# Fitting a Three-Helix Minibinder to a Regulator's Helical Surface

A groove lined with greasy side chains and fringed with charges poses two problems at once. A binder must bury nonpolar surface against the groove while placing polar and charged groups where they find partners. The target here is an ArsR family transcriptional regulator, and the binder is a 72-residue minibinder.

Everything below, shapes and effects alike, was computed rather than measured: each effect came from comparing the interface scores a structure prediction model gave to two designs.

Target sequence: MDCFVNPIKCKLLLEVFSNNRTTAKQLGEKFQDISKATLYRYLNKMLKDDIIKVVEENKIRGTVEKVYAMKLDIADDVNKIIDENSGEEYAQLFTQYMMGFLREFYEYAERKEKDILKDGSGFSVCPVYASIDEIVEVSKKIASILEPLRNNSHEEGRRMHSIGVIITPPKEDEGK

Starting binder sequence: DEDVKEAVKSIARALQIASNTDDPEERRAKLKKIREKIDRLQEEGGGPESFSLFRLLEALFGIPEMLEEANQ

The two are predicted to dock like this:
């Protein structure tokens, strides 16, 4: 989680997420405001934390160049979530999901021609108590509201927005 | 139920193959076919477990879809 509060680590991770095959050399060329030692320290921490993986090793005279990608084994992770009730793979999937939105907001922040109050983005949280049946009903209503938008074509005056819906797992009851 | 779980696992395998496809046109074609499979599965509806699986599918599909849109 500290990669989301450290802007440099966050941008490094977003670059790996976006390209899905990145070397330390490529990262160093793009992020010239950090030292090579700091870059390798961040990459090694992300490897240790299973956030990224090495997908290829290229042997260059006297060295090994590692190619990094996000650690995302879609089929295996889905099997573990469904068959093994795996909370770890579920949380890793959510992290990947959130990385997509995070990329869009950081890319937006770098635009010169933007208007936060008029461009239509936003995010909020609404803590609620709900039964499973109430959650399912809310999910159905949201899907029906979004469905007409999914049929829109690209026309002048329409810009692409990603609309995500997040319903967190229930909190555990205290005091038993 | 078990049929929905197996369909979700099959779609996840297809997403893995699509994500490993280097050619952008081929990858987008695979994603389009996968979207159609997801939509057909969701039309059948179901109980709470099925809707949880449908939400998982939407999360899994959304990651590569956002990447494709960002690169346009």
């Amino acid at each position: 989680m500290d990669c989301f509060v450290n802007p440099i680590k966050c941008k490094l991770l977003l670059e790996v997420f976006s390209n899905n095959r990145t070397t330390a050399k490529q990262l160093g060329e793009k992020f010239q405001d950090i030292s090579k030692a700091t870059l390798y320290r961040y990459l090694n921490k992300m490897l240790k934390d299973d956030i990224i993986k090495v997908v290829e090793e290229n042997k260059i005279r006297g060295t090994v160049e590692k190619v990094y990608a996000m650690k995302l084994d879609i089929a295996d992770d889905v099997n573990k979530i469904i068959d093994e009730n795996s909370g770890e793979e579920y949380a890793q999937l959510f992290t990947q999901y959130m990385m997509g939105f995070l990329r869009e907001f950081y890319e937006y922040a770098e635009r010169k021609e933007k208007d936060i109050l008029k461009d239509g983005s936003g995010f909020s949280v609404c803590p609620v108590y709900a039964s499973i049946d109430e959650i399912v009903e809310v999910s159905k209503k949201i899907a029906s509201i979004l469905e007409p938008l999914r049929n829109n074509s690209h026309e002048e005056g329409r810009r692409m927005h990603s609309i995500g819906v997040i319903i967190t797992p229930p909190k555990e009851d205290e005091g038993k | 139920d078990e049929d929905v779980k197996e369909a979700v696992k099959s779609i996840a395998r297809a997403l893995q193959i699509a994500s490993n496809t280097d050619d952008p046109e081929e990858r987008r074609a695979k994603l389009k076919k996968i979207r159609e499979k997801i939509d057909r599965l969701q039309e059948e509806g179901g109980g709470p477990e099925s809707f949880s699986l449908f939400r998982l599918l939407e999360a899994l599909f959304g990651i590569p879809e956002m990447l494709e849109e960002a690169n346009q």

On the target, Ile74, Val78, Ile82 and Leu93 form a nonpolar stripe, with Phe17, Tyr97 and Phe101 nearby. Asp83, Arg103, Glu104 and Arg150 supply charge. In the starting model, binder helix 1 lay along the stripe, helix 2 offered Asp39 to target Arg150, and helix 3 crossed much of the site.

## Arg35 to Gln, Arg55 to Met, Asn71 to Gln

The first variant changed three binder residues. Arg35, on helix 2, sat near target Arg150, a like charge. Arg55, on helix 3, hydrogen-bonded to target Ser139 and to the backbone of Val165. Asn71, near the end of helix 3, had no steady contact.

Predicted affinity decreased, so the starting design remained the current lead. Gln35 only grazed Arg150, Met55 rested on Val165, and Gln71 still found no partner. Met cannot replace Arg55's hydrogen bonds, which may have been one cost.

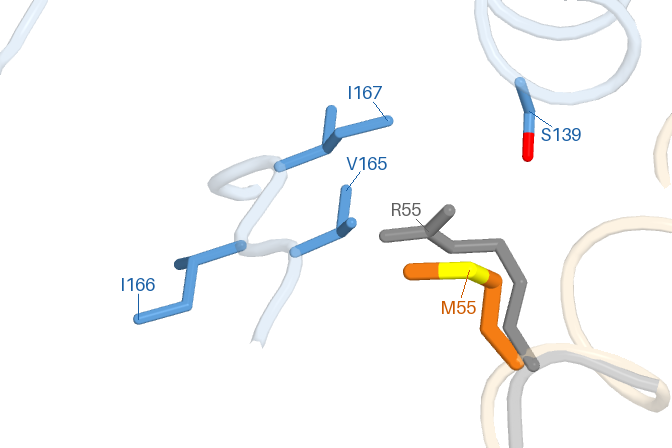
Binder Arg55 to Met, with the old side chain in gray, the new one in orange and target Ser139, Val165, Ile166 and Ile167 in blue. Each close-up shows one of several predicted models, with close polar atoms joined by dashes; the text goes by what most predictions agree on, which may be fewer bonds.

## Ala12 to Val, Arg13 to Thr

Both substitutions fell on helix 1. Binder Ala12 packed against target Val78, while its neighbor Arg13 made only slight contact with Ala75.

The variant was inferior by the score, and the lead stayed put. The model did not place this binder with confidence, so there were no new contacts to interpret. Val is bulkier than Ala, and crowding near Val78 is a possible reason.

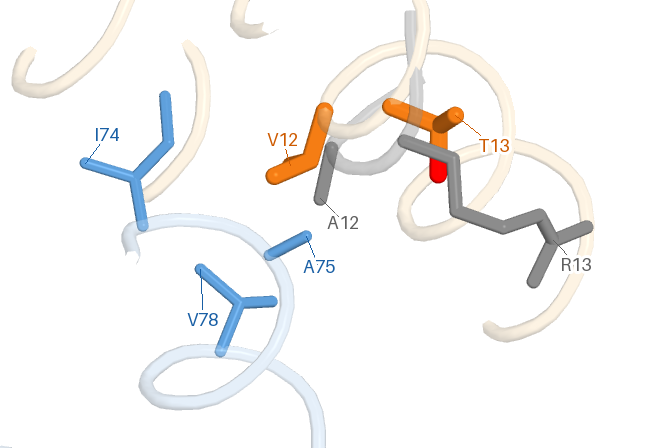
Binder Ala12 to Val and Arg13 to Thr, near target Ile74, Ala75 and Val78.

## Arg55 to Phe, Leu60 to Phe, Leu67 to Met

All three sites lie on helix 3. Arg55 held its hydrogen bonds to target Ser139 and Val165, Leu60 packed on Val78 and Leu93, and Leu67 covered Phe17.

Predicted affinity was essentially unchanged, and the lead was kept. Phe55 lay against Ser139, Val165 and Ile167, Phe60 spread over Leu72, Ile74, Asp77, Val78 and Leu93, and Met67 touched Phe17 and Met70. Perhaps the added nonpolar contact offset the lost hydrogen bonds.

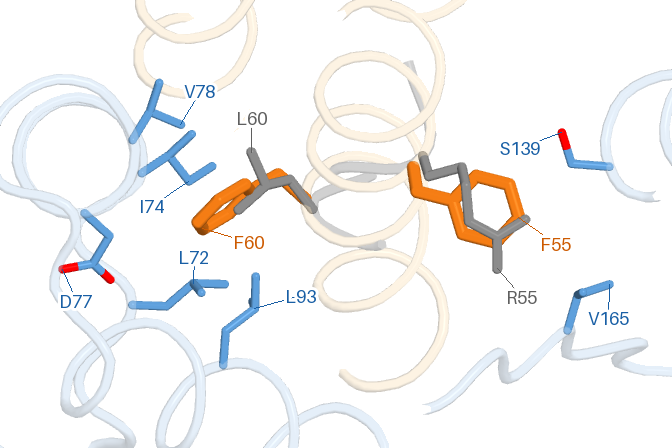
Binder Leu60 to Phe and Arg55 to Phe, with target Leu72, Ile74, Asp77, Val78, Leu93, Ser139 and Val165.

## Val8 to Leu, Leu67 to Met

Val8, on binder helix 1, packed on target Ile82. Leu67, on helix 3, again started out against Phe17.

This pair scored below the current lead, which was retained. Leu8 still met Ile82, but Met67 merely brushed Phe17 and Arg103. Elsewhere, binder Leu15 lost Ile74 and Leu53 lost Ile82. Thinner nonpolar contact is a plausible reason, though the two substitutions cannot be separated.

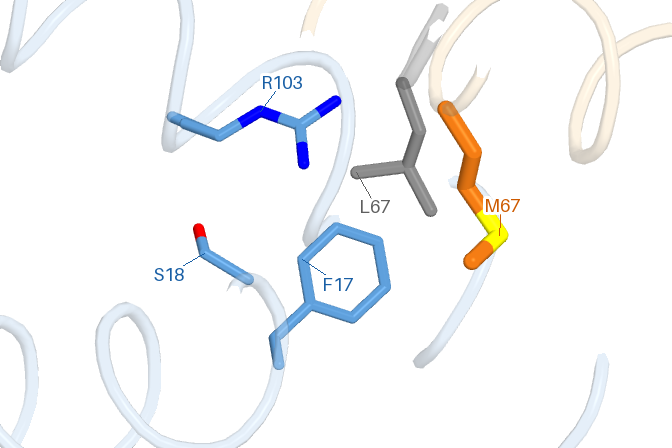
Binder Leu67 to Met, beside target Phe17, Ser18 and Arg103.

## Ala12 to Val, Asp39 to Glu, Leu60 to Met

Here one substitution fell on each helix. Ala12 touched target Val78, Asp39 formed a salt bridge with Arg150, and Leu60 packed on Val78 and Leu93.

Predicted affinity dropped sharply, leaving the lead as it was. With no reliable placement of the binder, the contacts cannot explain why. Glu keeps Asp's negative charge, so loss of charge is not the answer; the extra bulk at position 12 remains one suspect.

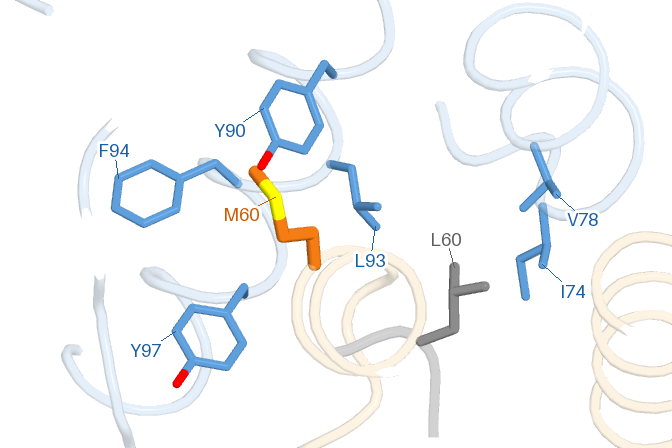
Binder Leu60 to Met, laid onto the earlier design's pose, with target Ile74, Val78, Tyr90, Leu93, Phe94 and Tyr97.

## Ala12 to Ser, Leu56 to Asn, Ile63 to Pro

Ala12 was again on Val78. On helix 3, binder Leu56 lightly brushed target Ile81, Ile82 and Leu93, and Ile63 packed on Phe17, Gln96 and Tyr97.

The variant was far inferior by the score and was not carried forward. Its binding pose was too uncertain to read. Pro disfavors the middle of a helix, and Ser and Asn add polarity beside nonpolar target residues; any of these could have contributed.

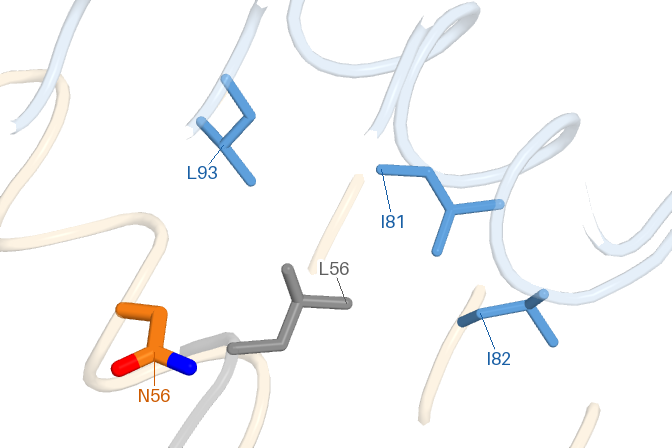
Binder Leu56 to Asn, laid onto the earlier design's pose, near target Ile81, Ile82 and Leu93.

## Ser19 to Phe, Phe51 to Asn, Met66 to His

Ser19, on binder helix 1, hardly reached target Ile74. On helix 3, Phe51 packed on Val136 and Lys140, and Met66 on Gly100 and Phe101.

Predicted affinity increased, and this variant became the current lead. Phe19 packed on Leu72. Asn51 kept Val136 and hydrogen-bonded to Ser139. His66 kept both old contacts, hydrogen-bonded to Glu104, and made a backbone hydrogen bond to Arg103. Better-matched polar groups may have helped, but the three substitutions share the credit.

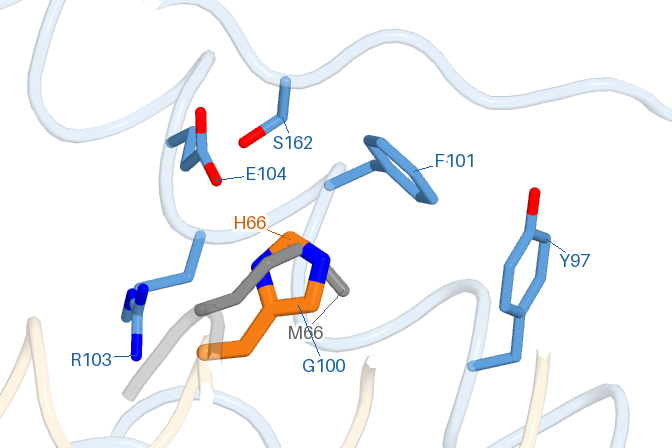
Binder Met66 to His, among target Tyr97, Gly100, Phe101, Arg103, Glu104 and Ser162.

## Arg35 to Gln, Leu60 to Ile, Leu67 to Met

In the new lead, binder Arg35 still faced the like charge of target Arg150. Leu60 packed on Ile74, Val78 and Leu93, and Leu67 on Phe17.

The result was inferior by the score, so the lead held. Gln35 just grazed Arg150, Ile60 kept Ile74 and Leu93 but not Val78, and Met67 met Phe17 and Asn20. His66 lost its hydrogen bonds to Arg103 and Glu104, and the missing polar contact with Glu104 may have mattered.

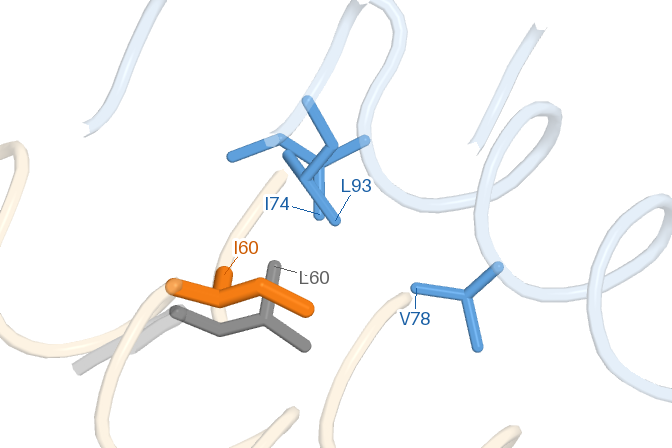
Binder Leu60 to Ile, against target Ile74, Val78 and Leu93.

## Ala59 to Gly, Leu60 to Ile, Asn71 to Gln

Ala59 packed on target Tyr97 and Leu60 on Ile74, Val78 and Leu93, while binder Asn71 barely met Ser18.

By the score this variant was superior, and it replaced the current lead. Yet Gly59 only skimmed Tyr97, Ile60 gave up Val78, and Gln71 had no steady contact. The one gain was binder Leu56 against Tyr90. These contacts do not clearly explain the improvement.

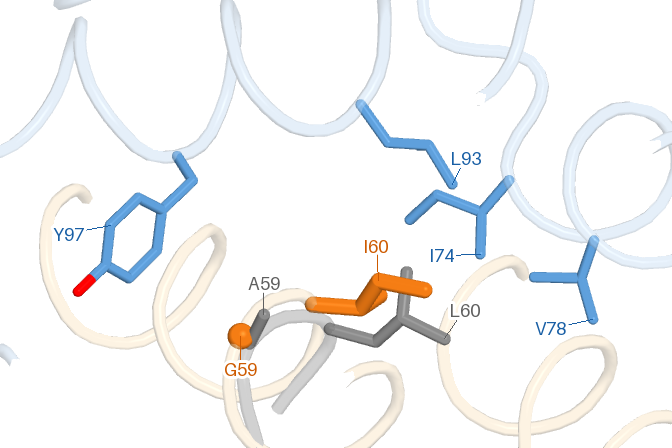
Binder Leu60 to Ile and Ala59 to Gly, with target Ile74, Val78, Leu93 and Tyr97.

## Lys9 to Leu, Gly46 to Gln, Ile60 to Leu

Lys9, on binder helix 1, packed on target Ile82 and formed a salt bridge with Asp83. Gly46, in a loop, came close to Lys140, and Ile60 touched Ile74 and Leu93.

Predicted affinity fell by a large margin; the lead did not change. No dependable pose emerged. Leu had already served at position 60, so suspicion falls more on the other two, particularly as Leu9 cannot pair with Asp83's charge.

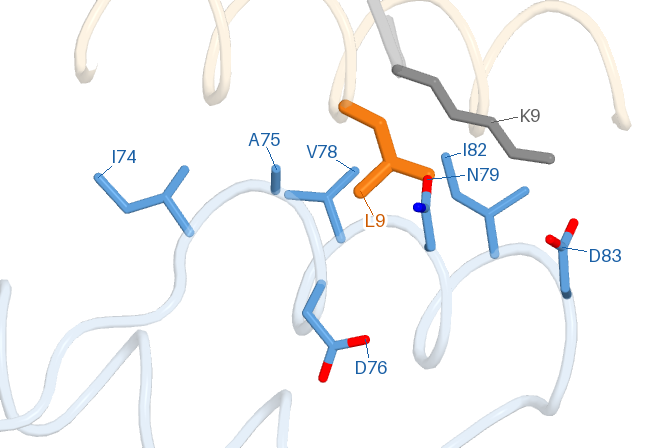
Binder Lys9 to Leu, laid onto the earlier design's pose, with target Ile74, Ala75, Asp76, Val78, Asn79, Ile82 and Asp83.

## Ala12 to Ser, Ile63 to Glu, Leu67 to Pro

Ala12 sat on target Val78, Ile63 on Leu72 and Gln96, and Leu67 on Phe17.

This was another steep loss by the score, and the lead survived. The model gave no trustworthy view of the altered interface. Glu63 would bring charge to a largely nonpolar patch and Pro67 could disturb helix 3, but their effects were not isolated.

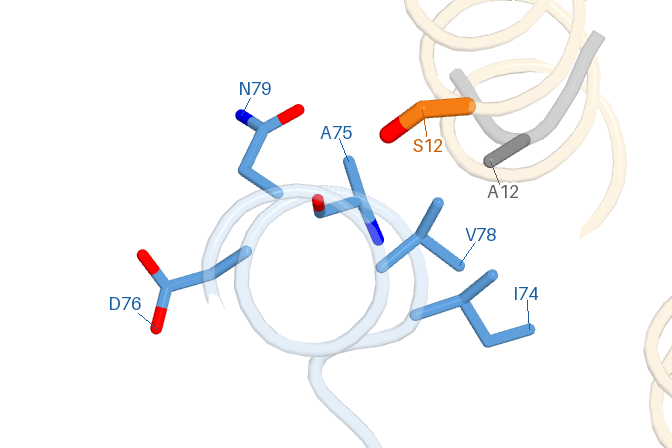
Binder Ala12 to Ser, laid onto the earlier design's pose, near target Ile74, Ala75, Asp76, Val78 and Asn79.

## Lys9 to Glu, Phe19 to Ile

Both residues belong to binder helix 1. Lys9 held its salt bridge to target Asp83 and packed on Ile82; Phe19 covered Leu72 and Ile74.

The variant was much inferior by the score and was set aside. Its placement was again unclear. Glu9 would set a negative charge near Asp83, a likely source of repulsion, although the smaller Ile19 may also have cost contact.

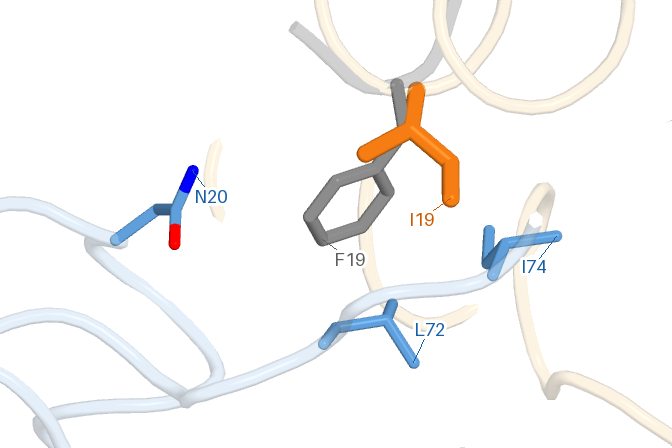
Binder Phe19 to Ile, laid onto the earlier design's pose, with target Asn20, Leu72 and Ile74.

## Asp39 to Ser, Gly59 to Asp, Ile60 to Tyr

Asp39 paired with target Arg150, Gly59 lightly touched Tyr97, and Ile60 packed on Ile74 and Leu93.

Predicted affinity decreased greatly, and the existing lead remained. The model offered no firm contacts for the variant. Ser39 has no charge with which to answer Arg150, one reasonable explanation among three simultaneous substitutions.

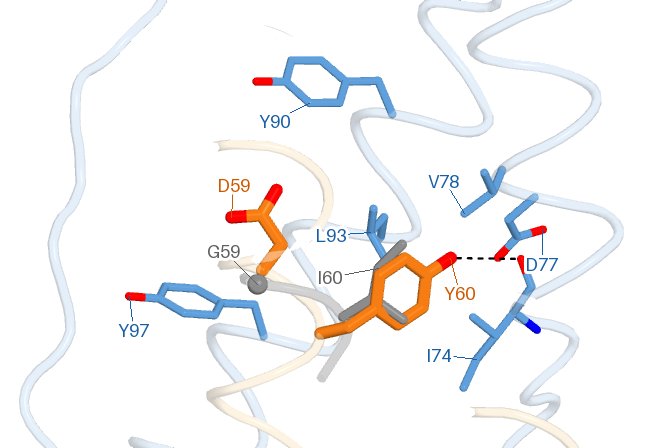
Binder Ile60 to Tyr and Gly59 to Asp, with target Ile74, Asp77, Val78, Tyr90, Leu93 and Tyr97.

## Glu44 to Lys, Pro64 to Leu

Neither binder residue, Glu44 on helix 2 nor Pro64 on helix 3, had a steady target contact.

Predicted affinity increased, making this the current lead. Lys44 remained without a partner, but Leu64 packed on Ile74. Binder Leu15 also gained Ile74, Leu56 gained Ile81 and Ile63 gained Leu93, while His66 lost its backbone hydrogen bond to Arg103. Added nonpolar contact probably helped, though Lys44's share is unknown.

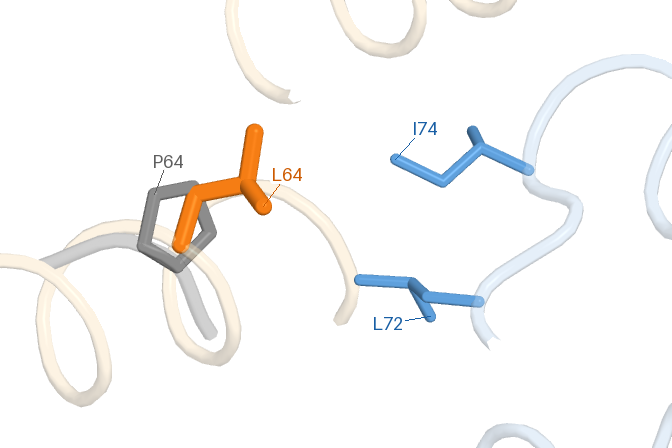
Binder Pro64 to Leu, beside target Leu72 and Ile74.

## Val8 to Glu, Leu15 to Met, Asn51 to Asp

On helix 1, Val8 packed on target Ile82 and Leu15 on Ile74. On helix 3, Asn51 packed on Val136 and hydrogen-bonded to Ser139.

The score was far lower, and the lead was retained. The new interface could not be resolved with confidence. Glu8 would place a charge against nonpolar Ile82, a probable penalty, but the other substitutions may have added to it.

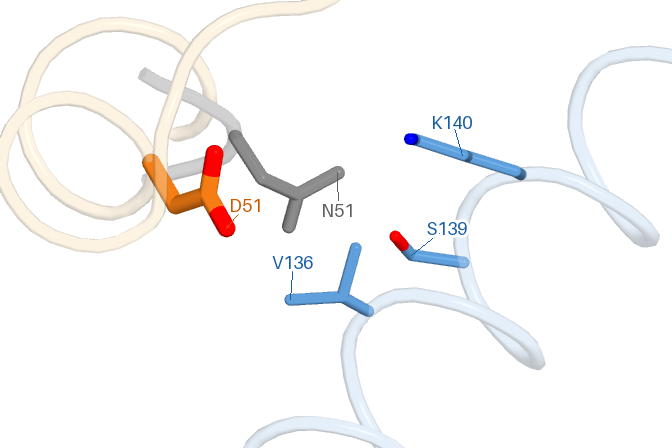
Binder Asn51 to Asp, laid onto the earlier design's pose, near target Val136, Ser139 and Lys140.

## Arg13 to Gln, Leu56 to Gln, Ile60 to Pro

Binder Arg13 grazed target Ala75, Leu56 packed on Ile81 and Tyr90, and Ile60 on Ile74 and Leu93.

By the score, this variant was far inferior, and the lead was not replaced. Gln13 still grazed Ala75, Gln56 only skimmed Tyr90, and Pro60 kept Ile74 but lost Leu93. Binder Gln16 lost packing on Ile74, and Pro48 lost Ile132 and Val136. Reduced nonpolar contact fits the decline.

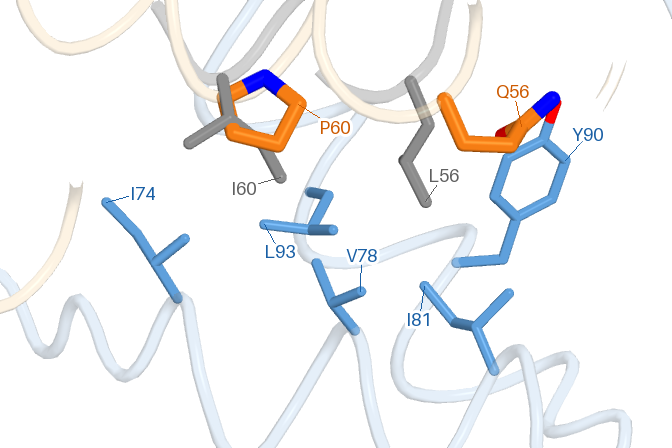
Binder Ile60 to Pro and Leu56 to Gln, with target Ile74, Val78, Ile81, Tyr90 and Leu93.

## The best design

The overall best was the variant with Lys44 and Leu64, which also carried Phe19, Asn51, Gly59, Ile60, His66 and Gln71. Its predicted affinity was far above the starting design's.

Final binder sequence: DEDVKEAVKSIARALQIAFNTDDPEERRAKLKKIREKIDRLQEKGGGPESNSLFRLLEGIFGILEHLEEAQQ

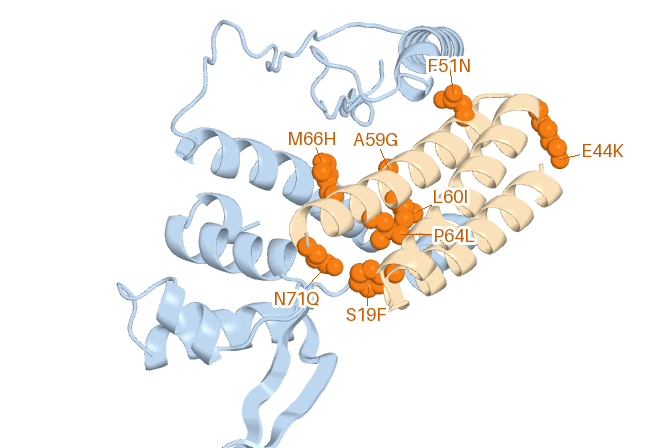
The whole final complex, target in pale blue and binder in pale orange, with side chains that differ from the start as orange spheres.

## What this target wants from a binder

The predictions favor a nonpolar core on binder helices 1 and 3. Val8, Leu15, Leu56, Ile60, Ile63 and Leu64 meet the target's stripe from Ile74 to Leu93, and Ala12 offers a small side chain to Val78. Position 60 accepted Leu or Ile, and Phe appeared in a variant that scored about even. Phe19 adds an aromatic contact with Leu72. Leu67 suits Phe17; Met there gave one even result and two inferior ones, always in company.

Around that core, charge and polarity should match. Lys9 faces Asp83 and Asp39 faces Arg150. Asn51 combines packing on Val136 with a hydrogen bond to Ser139, and His66 meets both Phe101 and Glu104.

The predictions disfavor acidic residues at positions 8, 9 and 63, polar ones at 56, and Pro at 60, 63 or 67. They also give no support for Val or Ser at position 12, or for Gln at 35, despite the like charge of Arg150. Nearly all of these substitutions were tested in combination, so each is a reason for caution rather than a proven fault. Whether any of these designs binds remains unknown.